Scientist: The target is a helix-turn-helix type 11 domain-containing protein from Staphylococcus: MRITEQAYRILNIYTRLVQRQTVNKSDLAERFDVNKRTIQRDIDNLRNYLFENGSWQTQILYDAKAESYYLNRPDLINPKNFRHYPKISVTFEMTLEVFDKLRPYYTSELIQHKAEDVVLVRMRIPEPNALSLVFIYHSRIRVIEPASLLQKVVDAMLEMQKTYLNQEIKTNSGGTT

The starting design is a 65-residue minibinder: SDEEDEREFARLAEEFEEASERYDEAVDAGDPEAAFEAGEEARRVLSELMNLFNKMKRKARERRQ

Predicted structure:
């Protein structure tokens, strides 16, 4: 059974990117005997796919200096990106699906099942990391404790709402523009 | 089954190529409505193809365990 040339090319590029390879545009064009415009179209197709079907955090980036594509890392949930912040104890309510995605990355304790697919979990996690998770998973996770973090989440949501309703960002200088 | 997955994969790969060709033809003809329709079809088919590809890779990995 033969794969079309276009499908094979796209899957080859995708597989190399998800294996964390950096792929050079000129090398791809030469490998597949196509022009660089065709490679760009393949990348655009993959970008569309990842936007519609993957995490919004997973993006194909381009390094113009190396003329190469690579996947970004989903930095917002990786605790290594927060290693300079002290960890705190946070109690979350979350779906079982979210808990399964998070448990490889965090020291955590299941406190109880609140429902068939809803759990109460205590995690050791940097505070900025916890805030990021709330916005990534939004309706499927919430902070229960500590109250200070819960208040920060609420304040951030209110400020975000104001920003979009006012159609402008908050600044320290010239705050009337 | 694996055989059904492989037949569906080949079918989707062909459909994607056909939709991509219709997109290119519509762009060359200056027909934006046809280009939009073909582009949307190509996006949908590619999504199905990629999802099936990932399913097949997962099944192959599970067998090696």
């Amino acid at each position: 059974m033969r794969i079309t040339e276009q499908a094979y090319r796209i899957l080859n590029i995708y597989t190399r990117l998800v294996q964390r390879q950096t792929v050079n545009k000129s090398d791809l064009a030469e490998r597949f005997d196509v022009n660089k415009r065709t490679i760009q179209r393949d990348i655009d197709n993959l970008r569309n796919y990842l936007f519609e079907n993957g995490s919004w955090q997973t993006q194909i980036l381009y390094d113009a200096k190396a003329e190469s594509y690579y996947l970004n890392r989903p930095d917002l949930i990786n605790p290594k990106n927060f290693r300079h912040y002290p960890k705190i104890s946070v109690t979350f309510e979350m779906t079982l699906e979210v808990f399964d995605k998070l448990r490889p990355y965090y020291t955590s304790e299941l406190i109880q099942h609140k429902a068939e697919d809803v759990v109460l979990v205590r995690m050791r996690i940097p505070e900025p990391n916890a805030l990021s998770l709330v916005f990534i998973y939004h309706s499927r996770i919430r902070v229960i404790e500590p109250a200070s973090l819960l208040q920060k989440v609420v304040d951030a949501m209110l400020e975000m709402q104001k920003t979009y309703l006012n159609q402008e960002i908050k600044t320290n200088s010239g705050g009337t523009t | 089954s694996d055989e059904e997955d492989e037949r569906e994969f080949a079918r989707l790969a062909e459909e994607f190529e056909e939709a991509s060709e219709r997109y290119d033809e519509a762009v060359d003809a200056g027909d934006p409505e046809a280009a939009f329709e073909a582009g949307e079809e190509a996006r949908r088919v590619l999504s199905e193809l990629m999802n099936l590809f990932n399913k097949m890779k997962r099944k192959a990995r599970e067998r090696r365990q």

Where do they meet?

Colleague: Two binder helices cover a mostly helical site. The first lies along target I3, T4, Q6 and I10 and reaches R41; the second faces target L11, Y14, N45, Y49 and E52. All structures and binding effects here are computed, not measured.

Scientist: Is the binder mutation E to L at position 14 deleterious to binding?

Colleague: Yes, it is predicted to be deleterious. E14 only grazes target T4, and with leucine no reliable binding mode emerges. So faint a contact doesn't explain the loss.

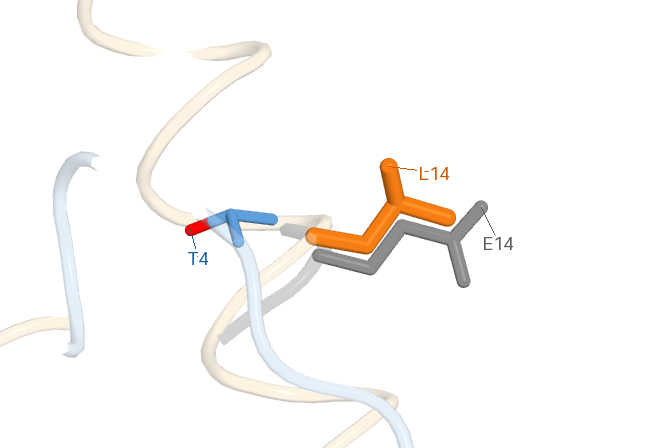
E to L at position 14 near target T4, with the old side chain gray, the new one orange and target residues blue. In every panel, a dashed line is a polar contact in that particular model; the description keeps to bonds found in a majority of the models.

Scientist: Would E to W at position 17 outcompete the working design?

Colleague: No, it is predicted to lose badly. E17 rests against target T4, whereas the variant has no dependable placement. The bulky indole may not fit so close to the target.

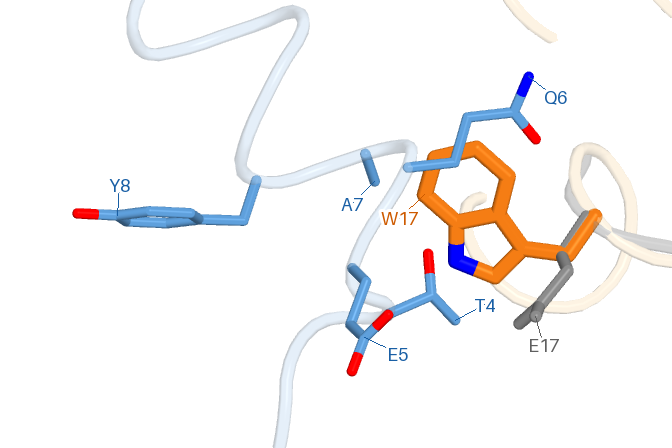
E to W at position 17, overlaid on the earlier pose, with target T4 through Y8.

Scientist: How would you classify A to Q at position 13?

Colleague: Predicted binding is sharply decreased. A13 just brushes target T4 and A7, and glutamine leaves the docking uncertain. There is probably room for little more than a methyl group.

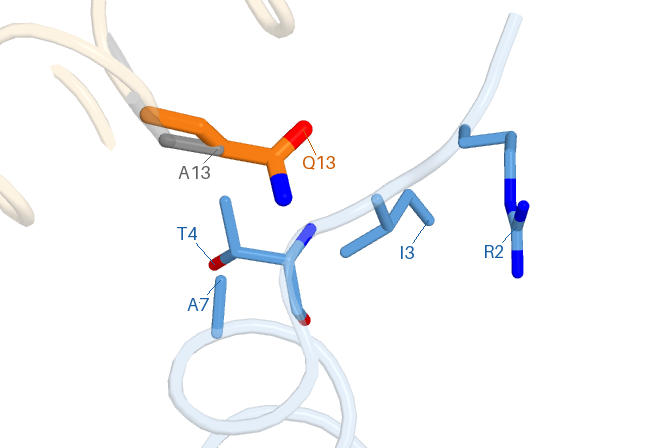
A to Q at position 13, overlaid on the earlier pose, with target R2, I3, T4 and A7.

Scientist: Is E to P at position 17, with L to E at position 46, deleterious?

Colleague: Yes, severely so in the prediction. Binder E17 lies against target T4 and binder L46 against target N45; the variant finds no convincing fit. Proline disrupts helices and a buried charge is costly, so either could be responsible.

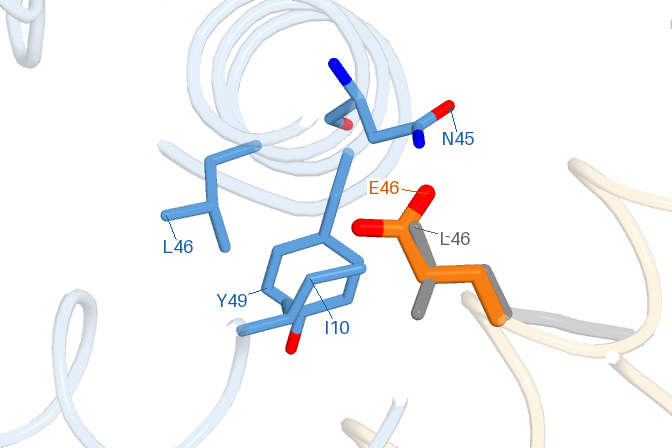
L to E at position 46, overlaid on the earlier pose, with target I10, N45, L46 and Y49.

Scientist: Would F to L at position 9 outcompete the working design?

Colleague: Yes, by a wide predicted margin. F9 touches target I3 and L11. Leucine keeps only I3, but binder A13 now settles against I3 too. The smaller hydrophobic side chain may let the helix seat better. This becomes the working design.

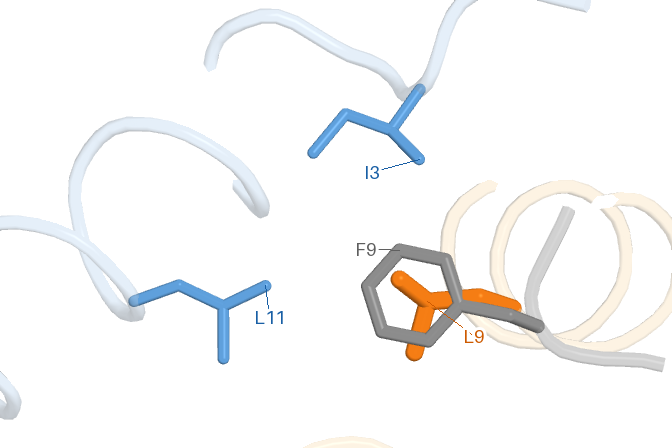
F to L at position 9, with target I3 and L11.

Scientist: Classify F to Y at position 16, D to S at position 24 and F to W at position 53 together.

Colleague: Computed binding is greatly decreased, with no trustworthy complex. F16 covers target Q6 and I10, D24 forms a salt bridge with target R41, and F53 covers target L11 and Y14. The trial removes that charge and enlarges both rings, so blame can't be assigned.

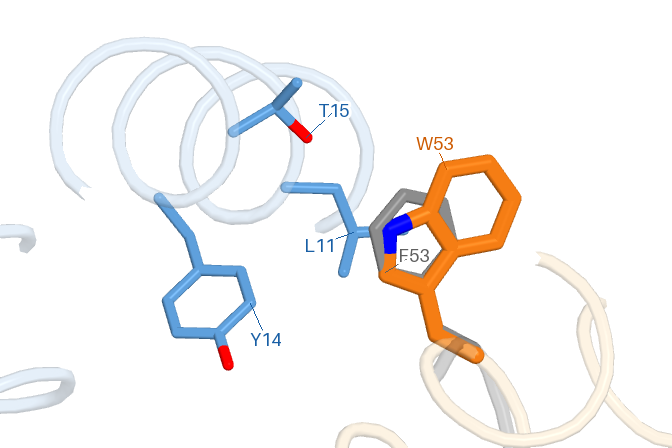
F to W at position 53, overlaid on the earlier pose, with target L11, Y14 and T15.

Scientist: Is combining S to R at position 47, F to Y at position 53 and N to L at position 54 deleterious?

Colleague: No, it is predicted to be about neutral. R47 trades serine's hydrogen bond to target N53 for packing against N53 and Y49. Y53 keeps target L11 but loses Y14. L54 still touches target Y14 but cannot make asparagine's hydrogen bonds to Y14 and Y49. Binder R43 gains packing against target E52. Gains may offset losses, and the working design stays.

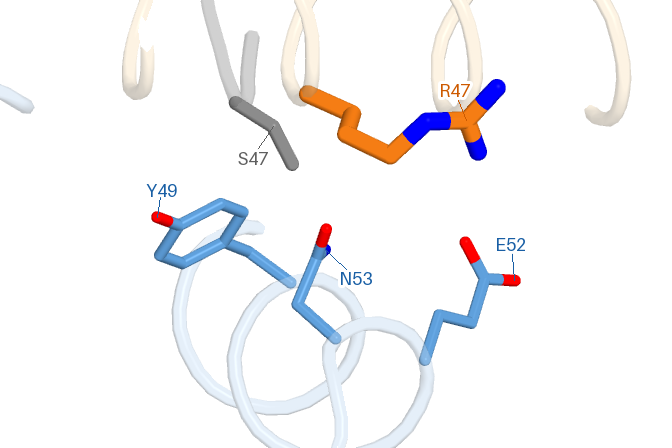
S to R at position 47, with target Y49, E52 and N53.

Scientist: Would D to N at position 24 outcompete the working design?

Colleague: No, it is expected to lose heavily. Asparagine resembles aspartate in shape but lacks the charge for a salt bridge to target R41, and the binder's placement becomes unreliable. That suggests the charge itself matters.

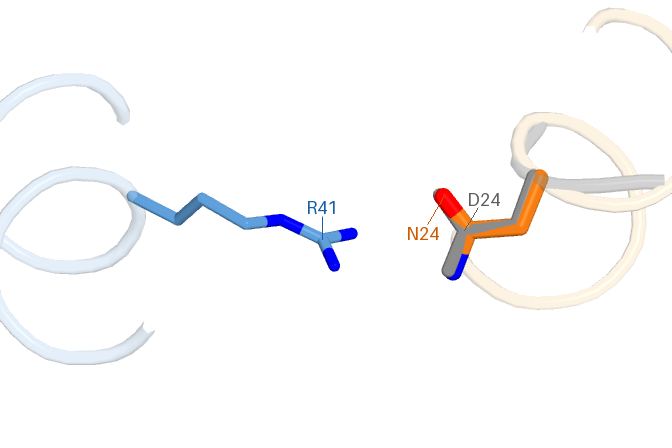
D to N at position 24, overlaid on the earlier pose, with target R41.

Scientist: How do you classify A to Y at position 13, with R to Q at position 43 and F to M at position 53?

Colleague: Predicted binding is much decreased, without a credible arrangement. A13 sits against target I3, R43 against target N48, and F53 against target L11 and Y14. Crowding by tyrosine would agree with the glutamine result at 13, but the other mutations may contribute.

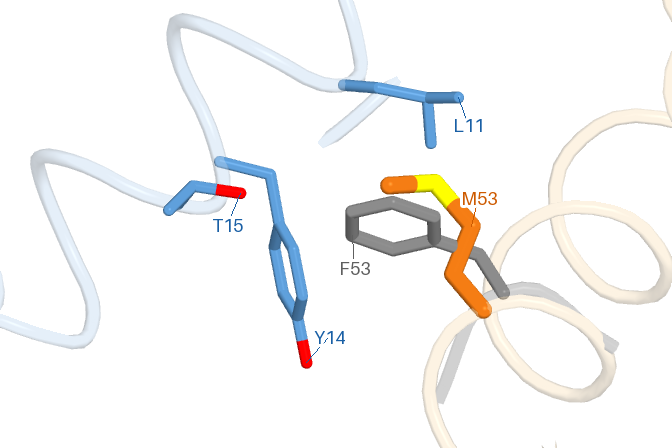
F to M at position 53, overlaid on the earlier pose, with target L11, Y14 and T15.

Scientist: Are R to L at position 43, M to F at position 50 and F to Y at position 53 jointly deleterious?

Colleague: Yes, strongly, by prediction, and the docking is unresolved. Binder M50 nestles among target L11, Y14, L46 and Y49, where a rigid ring may fit poorly. Y53 appeared in the neutral trial, which casts some suspicion on the other two mutations.

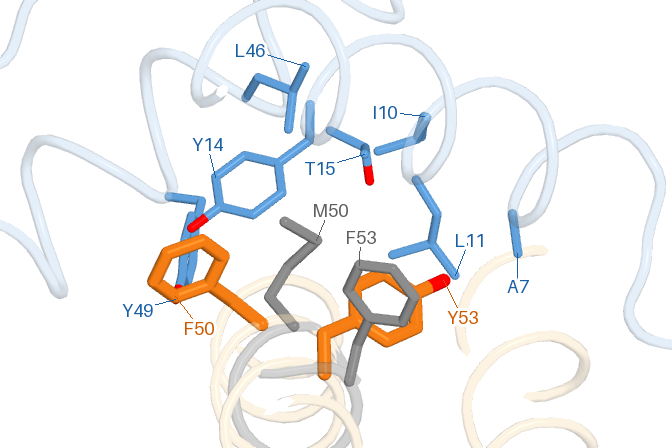
M to F at position 50 and F to Y at position 53, overlaid on the earlier pose, with target residues including L11, Y14 and Y49.

Scientist: Would a variant with D to A at position 24, R to Y at position 43 and L to I at position 46 outcompete the working design?

Colleague: No, it is predicted to fall far behind, with no clear binding mode. It alters the side chains facing target N48 and N45 and removes the charge paired with target R41. Judging from asparagine at 24, that last change might suffice.

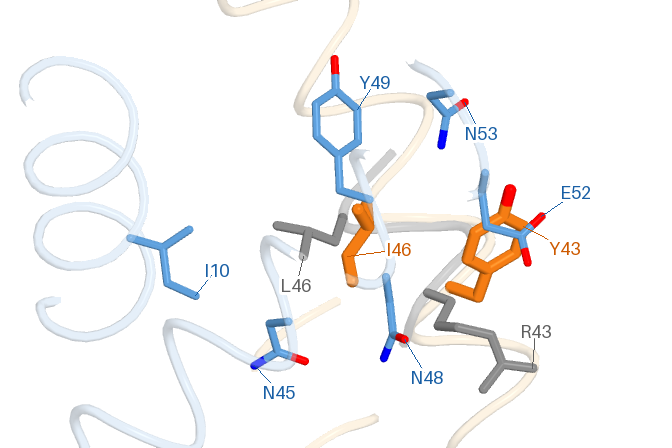
R to Y at position 43 and L to I at position 46, overlaid on the earlier pose, with target residues including N45, N48 and E52.

Scientist: Classify L to F at position 9, M to S at position 50 and K to M at position 57 together.

Colleague: Modelled binding is steeply decreased, and the placement is doubtful. Restoring F9 undoes the earlier gain beside target I3, and small, polar serine probably leaves the hydrophobic pocket at 50 unfilled. K57 only skims target T15. Their separate effects are unknown.

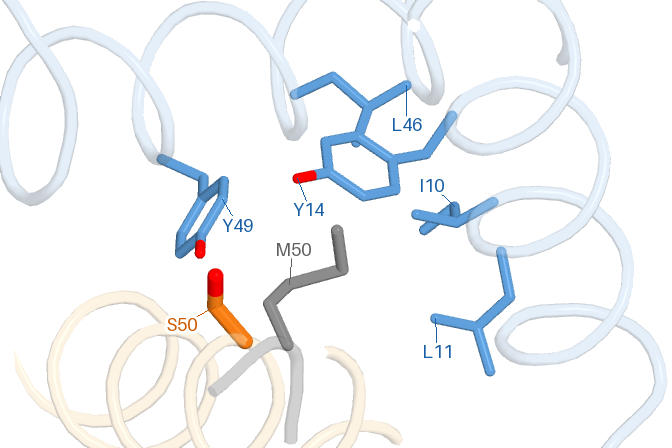
M to S at position 50, overlaid on the earlier pose, with target I10, L11, Y14, L46 and Y49.

Scientist: Is L to M at position 9, with D to A at position 24, deleterious?

Colleague: Yes, the predicted loss is large, and no firm pose emerges. Methionine might still cover target I3, but alanine cannot pair with target R41, so this says little about methionine itself.

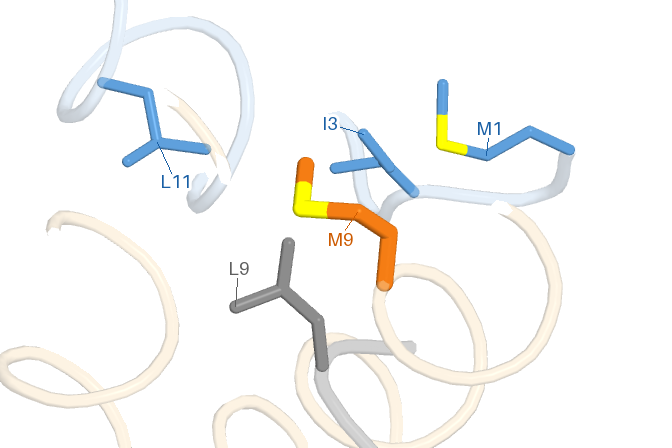
L to M at position 9, with target M1, I3 and L11.

Scientist: Would L to H at position 9 outcompete the working design?

Colleague: No, it is computed to lose by a long way. Leucine's contact with target I3 gives way to an uncertain fit. A polar ring probably suits this greasy spot poorly.

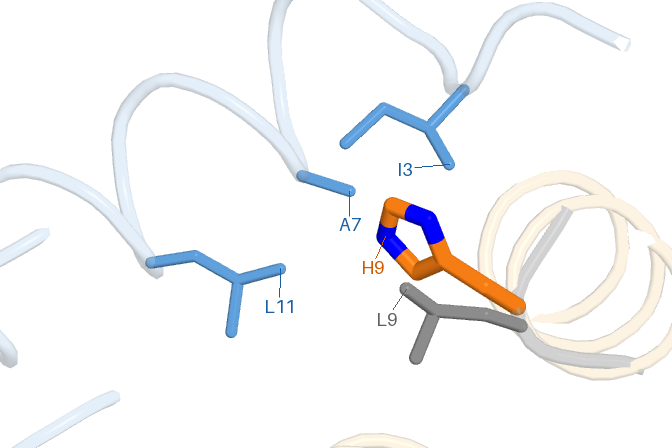
L to H at position 9, overlaid on the earlier pose, with target I3, A7 and L11.

Scientist: What about F to Y at position 16, E to D at position 17 and M to F at position 50: increased, decreased or unchanged?

Colleague: Greatly decreased, the prediction says. Y16 trades target I10 for A7 and a hydrogen bond to N45. D17 hydrogen-bonds to the target backbone at E5, Q6 and A7, and F50 adds target I10. But binder L9 loses target I3, and binder S20 loses its hydrogen bond to target Q6. The new contacts may come at the price of displacing the first helix.

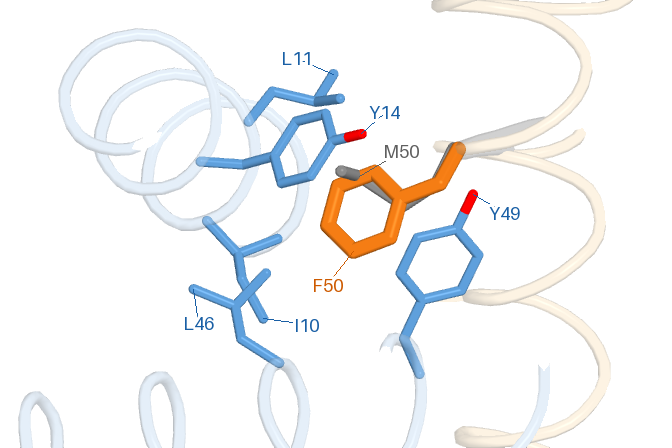
M to F at position 50, with the old binder overlaid on the new pose, beside target I10, L11, Y14, L46 and Y49.

Scientist: Is E to Q at position 17, with S to T at position 20 and M to I at position 50, deleterious?

Colleague: No, it is predicted to be advantageous, and becomes the working design. Q17 still rests on target T4, and T20 keeps the hydrogen bond to target Q6. I50 retains target Y14 and Y49 but gives up L11 and L46. These contacts don't explain the gain, and no single mutation can take credit.

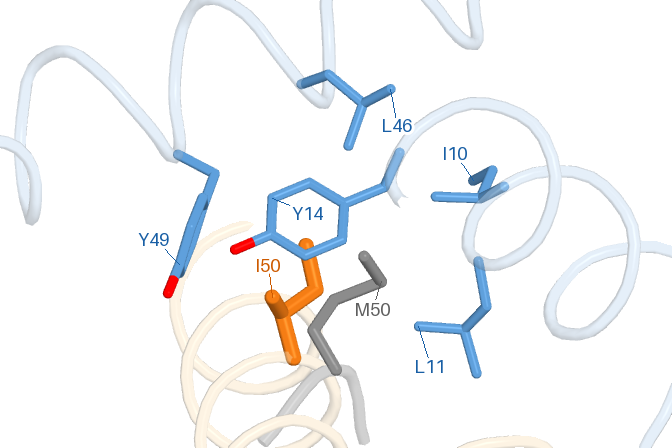
M to I at position 50, with target I10, L11, Y14, L46 and Y49.

Scientist: Would G to R at position 39, with V to A at position 45, outcompete the working design?

Colleague: Yes, the prediction puts it ahead, and both are kept. Neither position touches the target consistently, before or after, but binder L49 now meets target L11. Arginine and alanine favor helices more than glycine and valine do, so the pair may act indirectly by steadying the second helix.

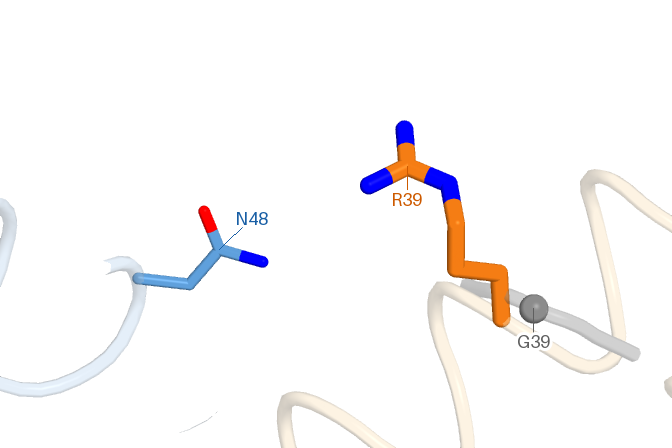
G to R at position 39, with target N48.

Scientist: Which design is best overall?

Colleague: The one carrying L9, Q17, T20, R39, A45 and I50, predicted to bind far better than the start through a confidently modelled interface: SDEEDERELARLAEEFQEATERYDEAVDAGDPEAAFEAREEARRALSELINLFNKMKRKARERRQ

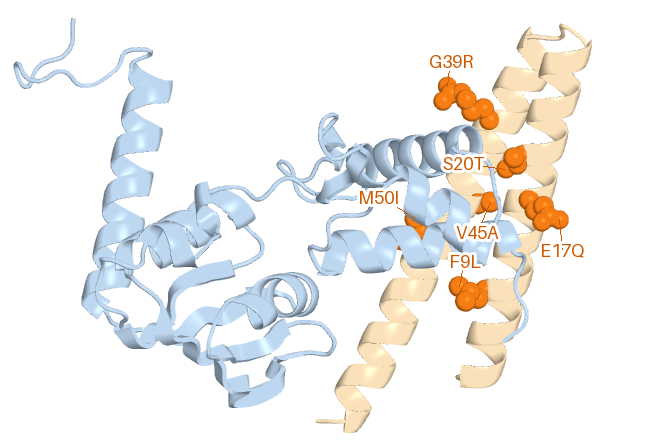
The final complex, with the target pale blue, the binder pale orange and side chains that differ from the start as orange spheres.

Scientist: What does this target want from a binder?

Colleague: On the first helix, the predictions favor leucine at 9 against target M1 and I3, a small residue at 13, and a negative charge at 24 for target R41. Single mutations support those choices. The best design also sets F16 on target Q6 and I10, Q17 on target T4, and a hydroxyl at 20 for target Q6.

On the second helix, where the evidence comes from combined mutations, they favor hydrophobic side chains at 46, 49, 50 and 53 over target I10, L11, Y14 and Y49. Around these, binder R43 pairs with target E52, and binder N51 and N54 hydrogen-bond to target Y49 and Y14, respectively.

They argue against rings at 9, bulk at 13, leucine at 14, tryptophan at 17 and losing the charge at 24, and more tentatively against tyrosine at 16 or phenylalanine at 50.